# Substitutions in a minibinder against a GCR1-like domain

The target is a transcription activator GCR1-like domain-containing protein from leotiomyceta.

Target sequence: MAANILSQYSGFQHDPNAPILEEFQRLAALRGWKAGSKRYKTTLRTCLQAESRELFRSDGRLDALQQLCRDVGVHPTPETITSCRKALQNVNVNIIDLIDSRRCGSAVETFRTRVALRNYSKMQGKIYPKQWAKSDDAIRNLLIRMW

Starting binder sequence: GDDDDDDDDLNKLSGEERFKLRARSDIYRIRRATREKILRLADRIAYLKKKIKKTTDKEEKKALKKALAAAEYEKKQLEKIFKELKKILKLLSQ

A model of the two together, with the target as the first chain:
């Protein structure tokens, strides 16, 4: 079942068109999960990993990689899988913004440096720890910089 | 009962707050569709610009420039809509 993990909670009317962190925070408030608690962090990790897995499940298909290129502003889209992967390797983008571009059409800003991306991610409260990414082969293989 | 757990999220909201949540959801859906169209047009515009530079036939080049102008106009109109959707979302978040 390709169900979003947030839609599995009784009493929570998940909106798949809303920003992912807003929906998670609504769920956490409903369930009384304190920010910083183990339950909060573990559930957030699982939620964000599932969403990012959907983004990168398309690796190996040309049209899916071309869509990722369009999402991050690579124009015109490259014509081969190899060139798409190469173009994506040099992109610094916040993965939560990328998730939300698919969920609710939020704009995706790219950054010239990892430092700029990190600062943006901290300022926006959109942190995706590196150790969460290490457990996802698709993210690791594309080398997209996300904080 | 079971109904108490299923309704906790909505039972804490006023009618105005529930309306805002529904309105926000609809606007997000429309914004997503609008953004996708803008991105596809940006890609088409880049492609057309590249092809125009490589085209030597005068009539083919003229047709490509016409297609480019149409794509640029459409993208501009969608960008106006996208900006208005952002404004509406800010109002619904207050």
């Amino acid at each position: 079942m390709a169900a979003n993990i947030l839609s599995q909670y009784s009493g929570f009317q998940h909106d798949p068109n809303a920003p992912i962190l807003e929906e998670f925070q609504r769920l956490a408030a409903l369930r009384g999960w304190k920010a910083g608690s183990k339950r909060y962090k573990t559930t957030l990790r699982t939620c964000l990993q599932a969403e990012s897995r959907e983004l990168f499940r398309s690796d190996g298909r040309l049209d899916a990689l071309q869509q990722l290129c369009r999402d991050v502003g690579v124009h015109p889209t490259p014509e081969t899988i190899t060139s798409c992967r190469k173009a994506l390797q040099n992109v610094n983008v916040n993965i939560i913004d990328l998730i939300d571009s698919r969920r609710c059409g939020s704009a995706v800003e790219t950054f010239r440096t990892r430092v700029a991306l990190r600062n943006y991610s901290k300022m926006q409260g959109k942190i995706y720890p590196k150790q969460w990414a290490k457990s996802d082969d698709a993210i690791r293989n594309l080398l997209i910089r996300m904080w | 009962g079971d109904d108490d757990d299923d309704d906790d999220d909505l039972n804490k909201l006023s009618g105005e707050e529930r309306f805002k949540l529904r309105a926000r959801s609809d606007i997000y859906r429309i914004r997503r569709a609008t953004r996708e169209k803008i991105l596809r047009l940006a890609d088409r515009i880049a492609y057309l610009k590249k092809k125009i530079k490589k085209t030597t036939d005068k009539e083919e080049k003229k047709a490509l420039k016409k297609a480019l102008a149409a794509a640029e106009y459409e993208k501009k109109q969608l960008e106006k809509i996208f900006k208005e959707l952002k404004k509406i979302l800010k109002l619904l978040s207050q």

Nothing here has been tested at the bench: all structures and all effects on binding are a model's predictions.

1. The first mutant carries p.Arg40Asp in binder helix 2, where the arginine only grazes target Arg70. Predicted binding is weaker, so the starting design remains the running best. Binder Asp40 and Glu36 both form salt bridges with Arg70, but binder Arg31 loses its hold on target Cys104, Gly105 and Ser106. The new charge pairs apparently fail to make up for that loss.

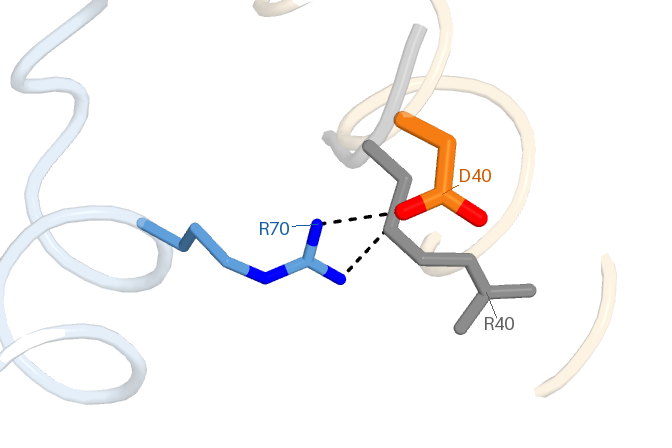
The p.Arg40Asp substitution beside target Arg70, with the old side chain in gray, the new one in orange and target residues in blue. Only one of the repeated predictions is pictured each time, with dashes for its possible hydrogen bonds; the text counts only contacts that most of the models share.

2. The substitution p.Arg35Ser shortens a helix 2 side chain that lies against target Gly105 and Ala107. Predicted binding is much weaker, and the mutant is dropped. The model cannot place this binder with confidence, so its contacts are unknown. Serine is probably too short to reach the loop as arginine does.

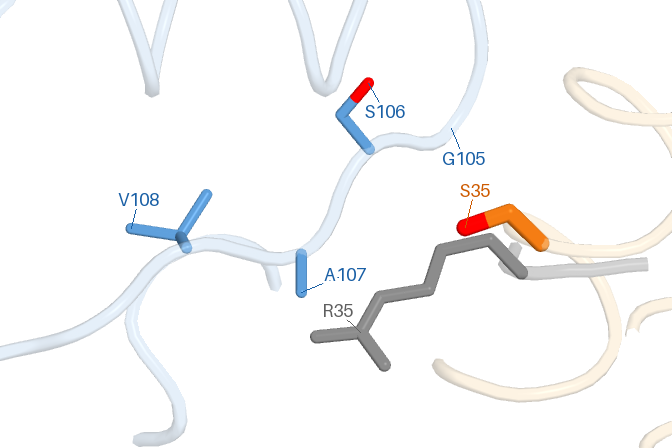
The p.Arg35Ser substitution beside target Gly105, Ser106, Ala107 and Val108.

3. Binder Asp43, also in helix 2, touches target Arg70, Pro76 and Thr77 and hydrogen-bonds to the Thr77 backbone. Lengthening it with p.Asp43Glu is predicted to be very harmful, and aspartate stays. No reliable arrangement of the complex emerges. Since the charge is unchanged, the extra methylene may make the acid harder to fit against this loop.

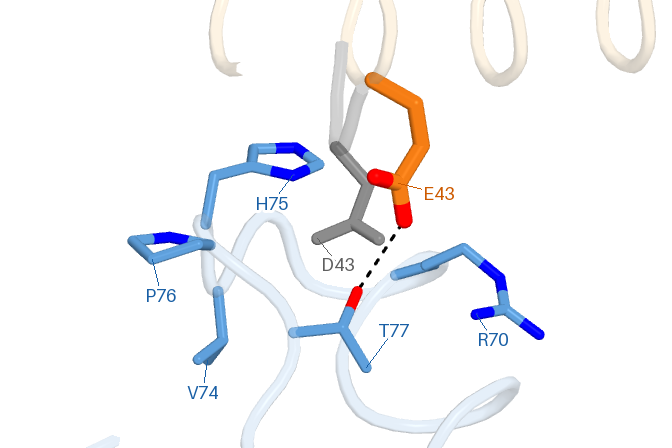
The p.Asp43Glu substitution with target Arg70 and Val74 through Thr77.

4. In binder helix 1, p.Asp8Ala removes an acid that has no lasting contact with the target. The change is predicted to be harmless but brings no gain, and it is not kept. Ala8 merely brushes target Gly11 and Leu30, suggesting a position at the margin of the interface.

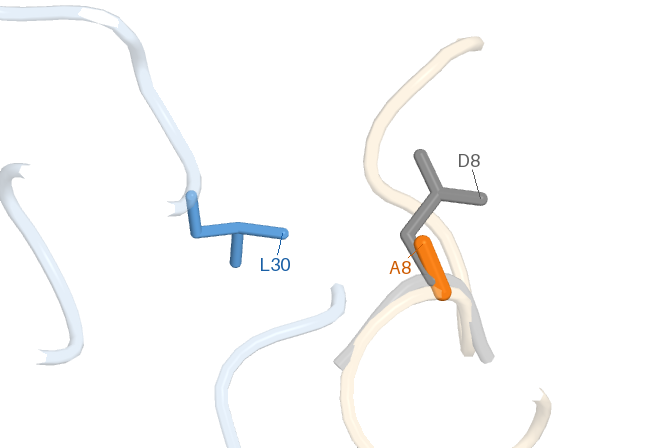
The p.Asp8Ala substitution near target Leu30.

5. The substitution p.Ala70Leu enlarges a residue in binder helix 3 that makes no consistent target contact. Predicted binding is essentially unchanged, and the running best stands. Leucine does not engage the target either, which probably explains the result. Elsewhere, binder Arg32 trades its hydrogen bond to the target Arg103 backbone for contact with Arg102 and Arg103.

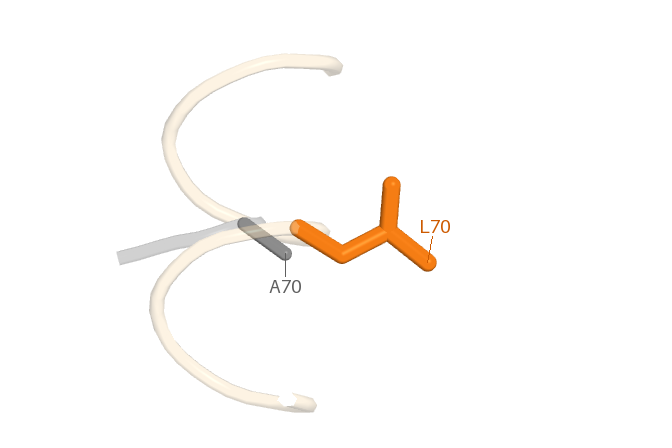
The p.Ala70Leu substitution, with no target residue near enough to be drawn.

6. This mutant combines p.Asp8Ser + p.Lys50Leu. Binder Asp8 has no regular partner, while Lys50 in helix 2 just reaches target Pro76. Predicted binding is stronger, and the pair enters the running best. Leu50 rests against Pro76, whereas Ser8 only skims target Gly11. A nonpolar side chain meeting the proline ring is a plausible source of the gain, but neither substitution is tried alone.

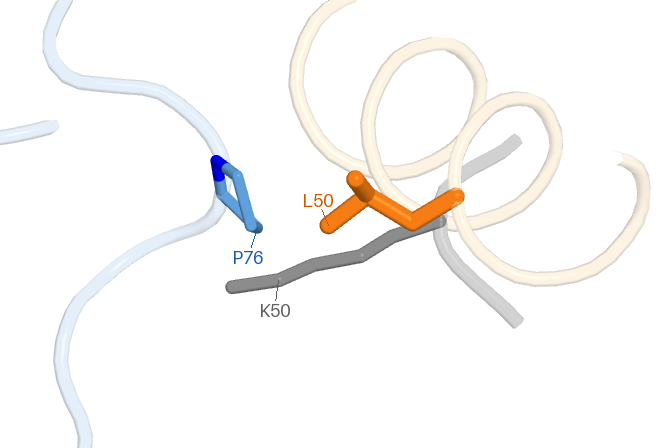
The p.Lys50Leu substitution beside target Pro76.

7. Two helix 2 arginines change in p.Arg29Thr + p.Arg35Ala. In the running best, Arg29 contacts target Asn17, while Arg35 lies against Gly105 and hydrogen-bonds to the backbones of Asp71 and Ser106. The pair is predicted to be very harmful and is discarded. The binder's placement becomes uncertain. Shortening Arg35 could be enough, as in mutant 2, although a cost from Thr29 cannot be excluded.

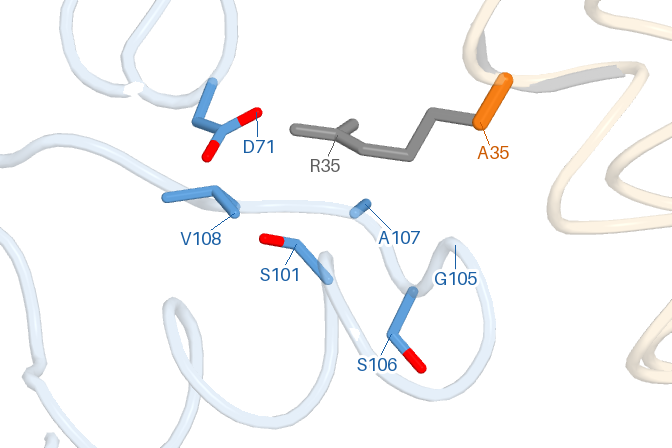
The p.Arg35Ala substitution with target Asp71, Ser101 and Gly105 through Val108.

8. With p.Leu39Phe, an aromatic ring replaces the helix 2 leucine that sits against target Arg70. Predicted binding is far weaker, so leucine is retained. Phe39 touches target Arg70 and Asp71, and binder Asp43 gains a hydrogen bond to His75, but binder Arg31 parts from Cys104 and Gly105. The bulkier ring may shift the helix, sacrificing contacts farther along it.

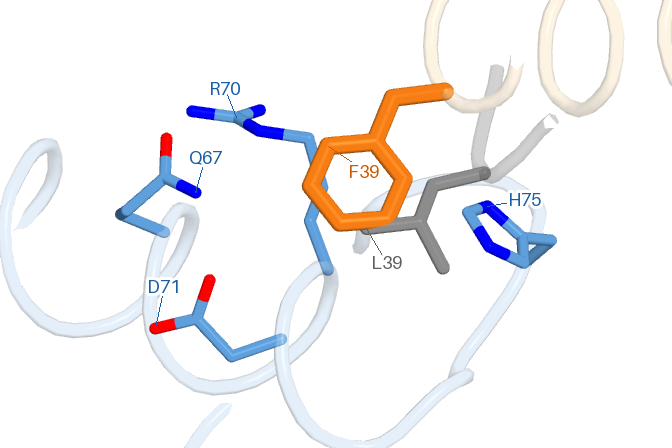
The p.Leu39Phe substitution with target Gln67, Arg70, Asp71 and His75.

9. The same exchange earlier in helix 2, p.Leu21Phe, alters a residue that leans on target Arg26. It is predicted to be helpful and joins the running best. Phe21 keeps the Arg26 contact, and binder Asp43 settles against target Arg70. A flat ring can make a favorable cation–π interaction with arginine, which may contribute, though the contacts alone do not establish the cause.

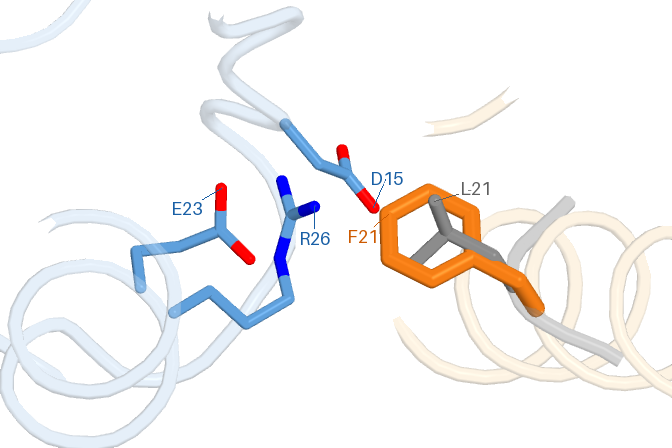
The p.Leu21Phe substitution with target Asp15, Glu23 and Arg26.

10. In binder helix 3, p.Phe82Tyr adds a hydroxyl to a ring that lightly touches target Gly105 and Ala107. Predicted binding is stronger, making this mutant the running best. Tyr82 hydrogen-bonds to the backbone at both residues. The ring seems to hold its hydroxyl at a suitable distance from the loop's exposed peptide groups, turning a loose contact into a specific one.

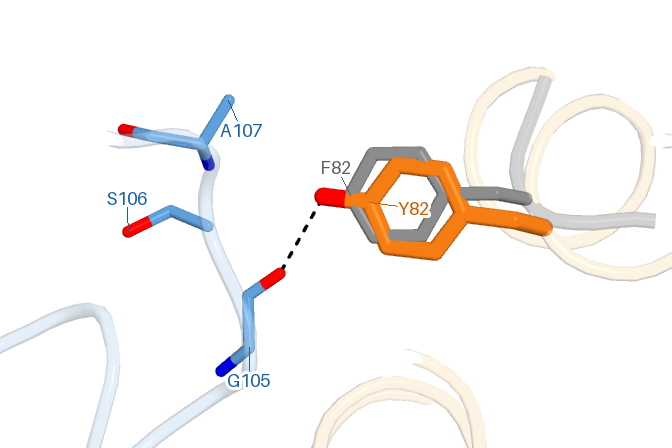
The p.Phe82Tyr substitution beside target Gly105, Ser106 and Ala107.

11. The pair p.Leu39Asp + p.Tyr82Phe changes the binder leucine against target Arg70 and removes the hydroxyl bonded to the Gly105 and Ala107 backbone. Predicted binding is much weaker, and neither substitution is kept. Phe82 touches Gly105 without hydrogen bonding, Asp39 only grazes Arg70 and His75, and binder Arg31 loses target Cys104 through Ser106. Mutant 10 points to a cost from the missing hydroxyl; Asp39, which forms no salt bridge, probably adds to it.

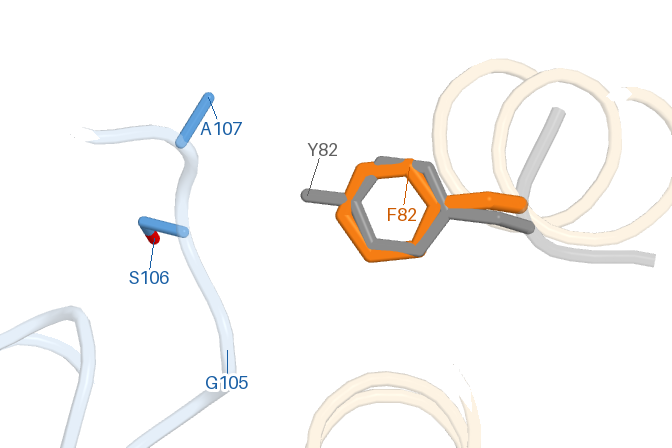
The p.Tyr82Phe substitution beside target Gly105, Ser106 and Ala107.

12. Both residues changed in p.Arg35Val + p.Tyr82Asn face the same target loop. Binder Arg35 runs along Gly105 through Ala107 and hydrogen-bonds to the Ser106 backbone, while Tyr82 bonds to Gly105 and Ala107. The combination is predicted to be harmful and is set aside. Val35 retains only Gly105, Asn82 has no stable contact, and binder Arg32 loses its bond to target Arg103. Both replacements appear too short, but their separate costs are unknown.

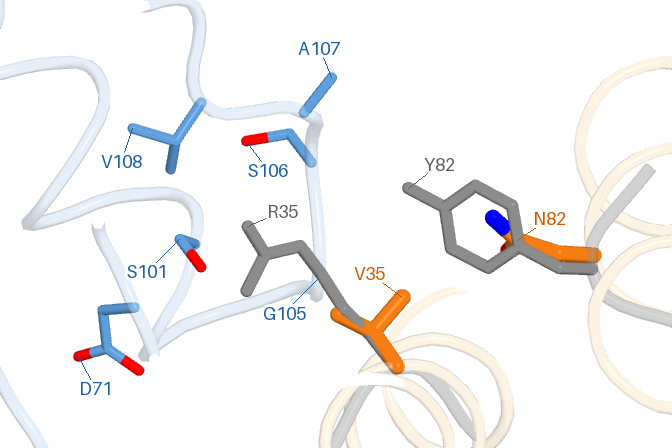
The p.Arg35Val + p.Tyr82Asn substitutions with target Asp71, Ser101 and Gly105 through Val108.

13. Next comes p.Ser25His + p.Arg32Tyr, in helix 2. Binder Ser25 hydrogen-bonds to target Asp15; Arg32 bonds to Asn17 and the Arg103 backbone while lying along Arg102 through Cys104. Predicted binding is far weaker, and the running best is unchanged. His25 keeps the Asp15 bond, but Tyr32 touches Arg102, Cys104 and Gly105 without arginine's hydrogen bonds. Binder Glu36 gains a bond to target Gln67 while approaching the like-charged Asp71, and binder Asp43 loses its salt bridge with Arg70. The lost polar contacts may be responsible, though neither substitution is isolated.

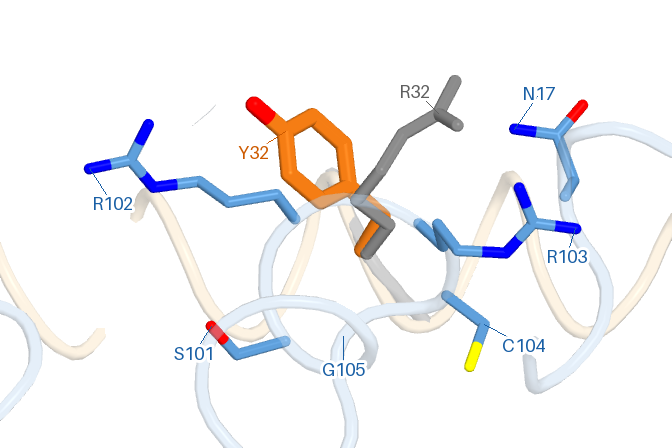
The p.Arg32Tyr substitution with target Asn17 and Ser101 through Gly105.

14. Binder Phe21 lies against target Asp15 and Arg26, and p.Phe21Met replaces its ring with a flexible chain. The substitution is predicted to be harmless, but with no gain phenylalanine stays. Met21 makes only a glancing contact with Arg26. An aromatic ring is therefore apparently not essential here, and the contacts do not explain why methionine serves about as well.

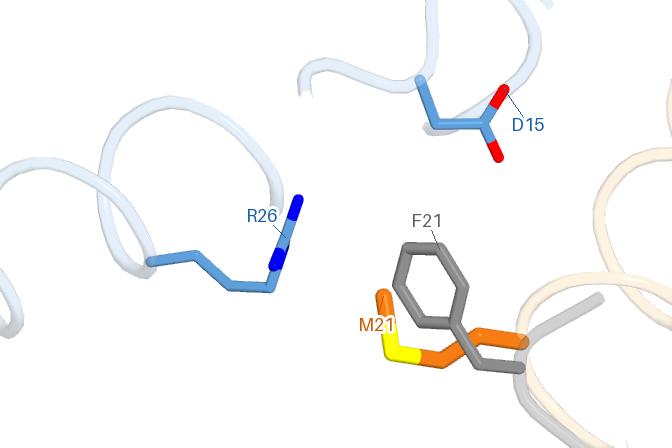
The p.Phe21Met substitution with target Asp15 and Arg26.

15. In p.Arg40Phe + p.Asp43Glu, both binder positions border target Arg70. Arg40 touches it despite their like charges, while Asp43 forms a salt bridge with it and hydrogen-bonds to the backbone and side chain of Thr77. Predicted binding is weaker, so the pair is not adopted. Glu43 keeps the Thr77 bonds and touches Pro76, but neither new residue holds Arg70, a likely reason for the decline. Glutamate can thus be accommodated in this background, unlike in mutant 3, though neither mutant favors it.

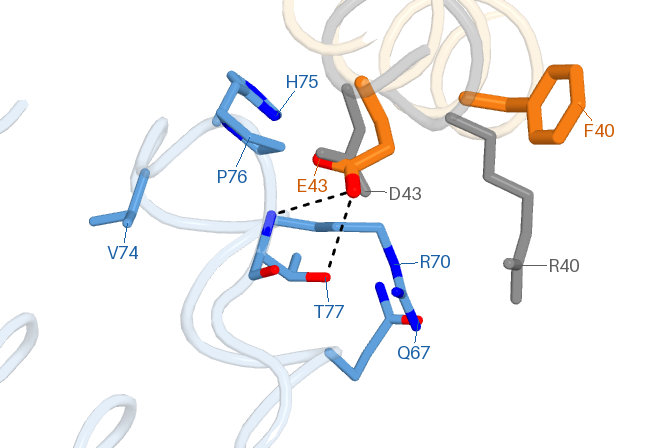
The p.Arg40Phe + p.Asp43Glu substitutions with target Gln67, Arg70 and Val74 through Thr77.

16. The substitution p.Tyr28Asn removes a helix 2 ring that spans target Asn17, Ala18, Pro19 and Cys104. This is predicted to be very harmful, and tyrosine is retained. Asn28 finds no lasting partner; binder Arg40 also loses its contact with target Arg70, and Asp43 a hydrogen bond to Thr77. A small amide presumably cannot cover this largely nonpolar patch, and the whole helix may sit differently as a result.

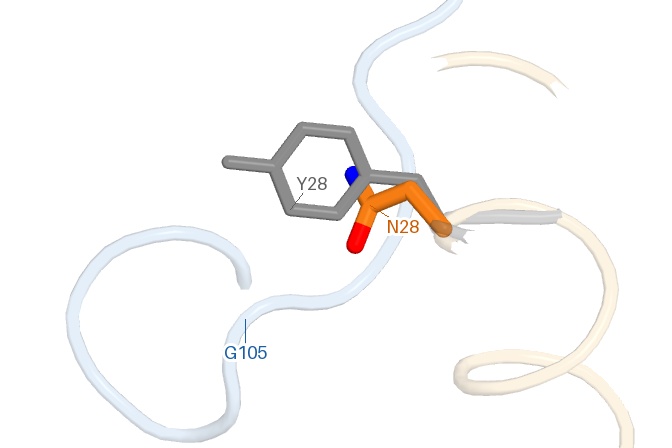
The p.Tyr28Asn substitution near target Gly105, with the old binder laid onto the new pose.

17. Back in helix 1, p.Ser8Thr adds a methyl group to a residue that skims target Gly11. Predicted binding is about the same, and serine stays. Thr8 makes the same faint contact. Like mutant 4, this suggests that little depends on the side chain here.

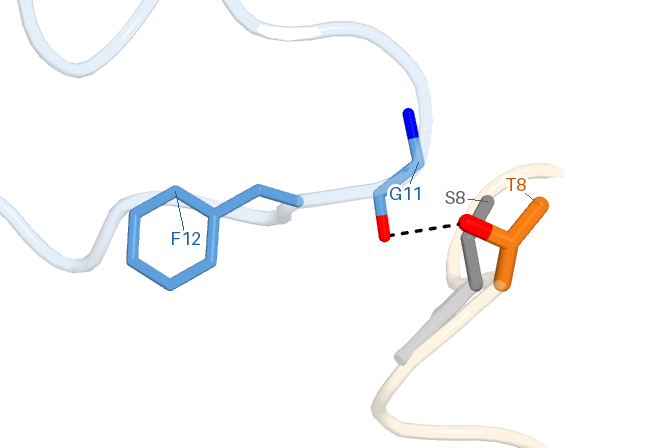
The p.Ser8Thr substitution beside target Gly11 and Phe12.

18. The pair p.Arg31Ala + p.Ala46Leu shrinks one helix 2 residue and enlarges another. Binder Arg31 hydrogen-bonds to the target Cys104 backbone and lies along Gly105 and Ser106, while Ala46 sits against His75 and Pro76. Predicted binding is much weaker, and the mutant is discarded. The model finds no dependable position for the binder. Loss of the Arg31 contacts, crowding by Leu46, or both could be responsible.

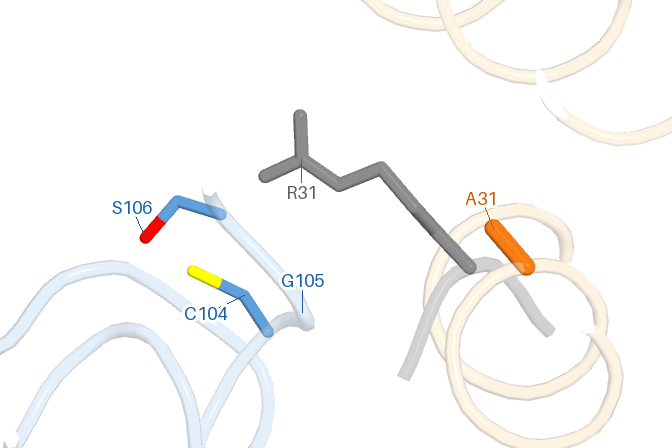
The p.Arg31Ala substitution near target Cys104, Gly105 and Ser106, with the mutant laid onto the earlier design's pose.

The best design overall is mutant 10, carrying p.Asp8Ser + p.Leu21Phe + p.Lys50Leu + p.Phe82Tyr. Its predicted binding is much stronger than that of the starting design, and its interface is modelled with confidence.

Final binder sequence: GDDDDDDSDLNKLSGEERFKFRARSDIYRIRRATREKILRLADRIAYLKLKIKKTTDKEEKKALKKALAAAEYEKKQLEKIYKELKKILKLLSQ

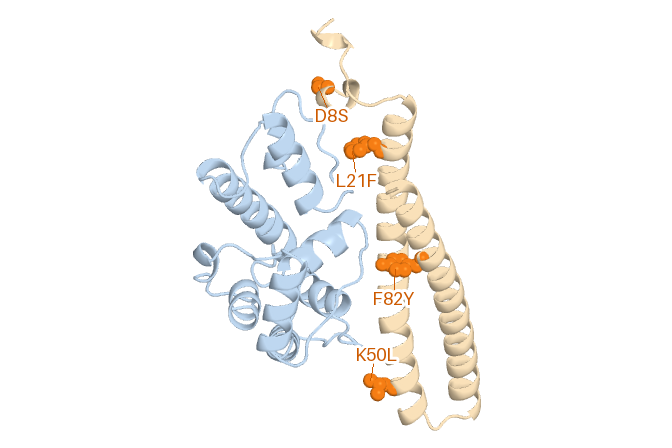
The whole final complex, with the target in pale blue, the binder in pale orange and side chains that differ from the start as orange spheres.

The predictions favor a binder whose helix 2 carries most of the interface. Target Arg102 through Ala107 suits long side chains that hydrogen-bond to its backbone: arginines at binder positions 31, 32 and 35, and tyrosine at 82 in helix 3. The broad ring of binder Tyr28 links this region to target Asn17 through Pro19. The evidence is most direct for positions 28, 35 and 82, since 31 and 32 change only in pairs.

Around target Arg70 and His75 through Thr77, the model favors leucine at binder position 39, arginine at 40 and the short acid aspartate at 43. Alanine at 46 and leucine at 50 suit Pro76, although both are judged only in paired substitutions. Near target Arg26, phenylalanine or methionine serves at position 21, while binder positions 8 and 70 tolerate the changes tried.

The predictions argue against shortening Tyr28 or Arg35, lengthening Asp43, and putting a ring or an acid at position 39. They also warn against judging a substitution by its local contacts alone: mutants 1 and 8 gain contacts around target Arg70, yet each loosens binder Arg31 and has weaker predicted binding.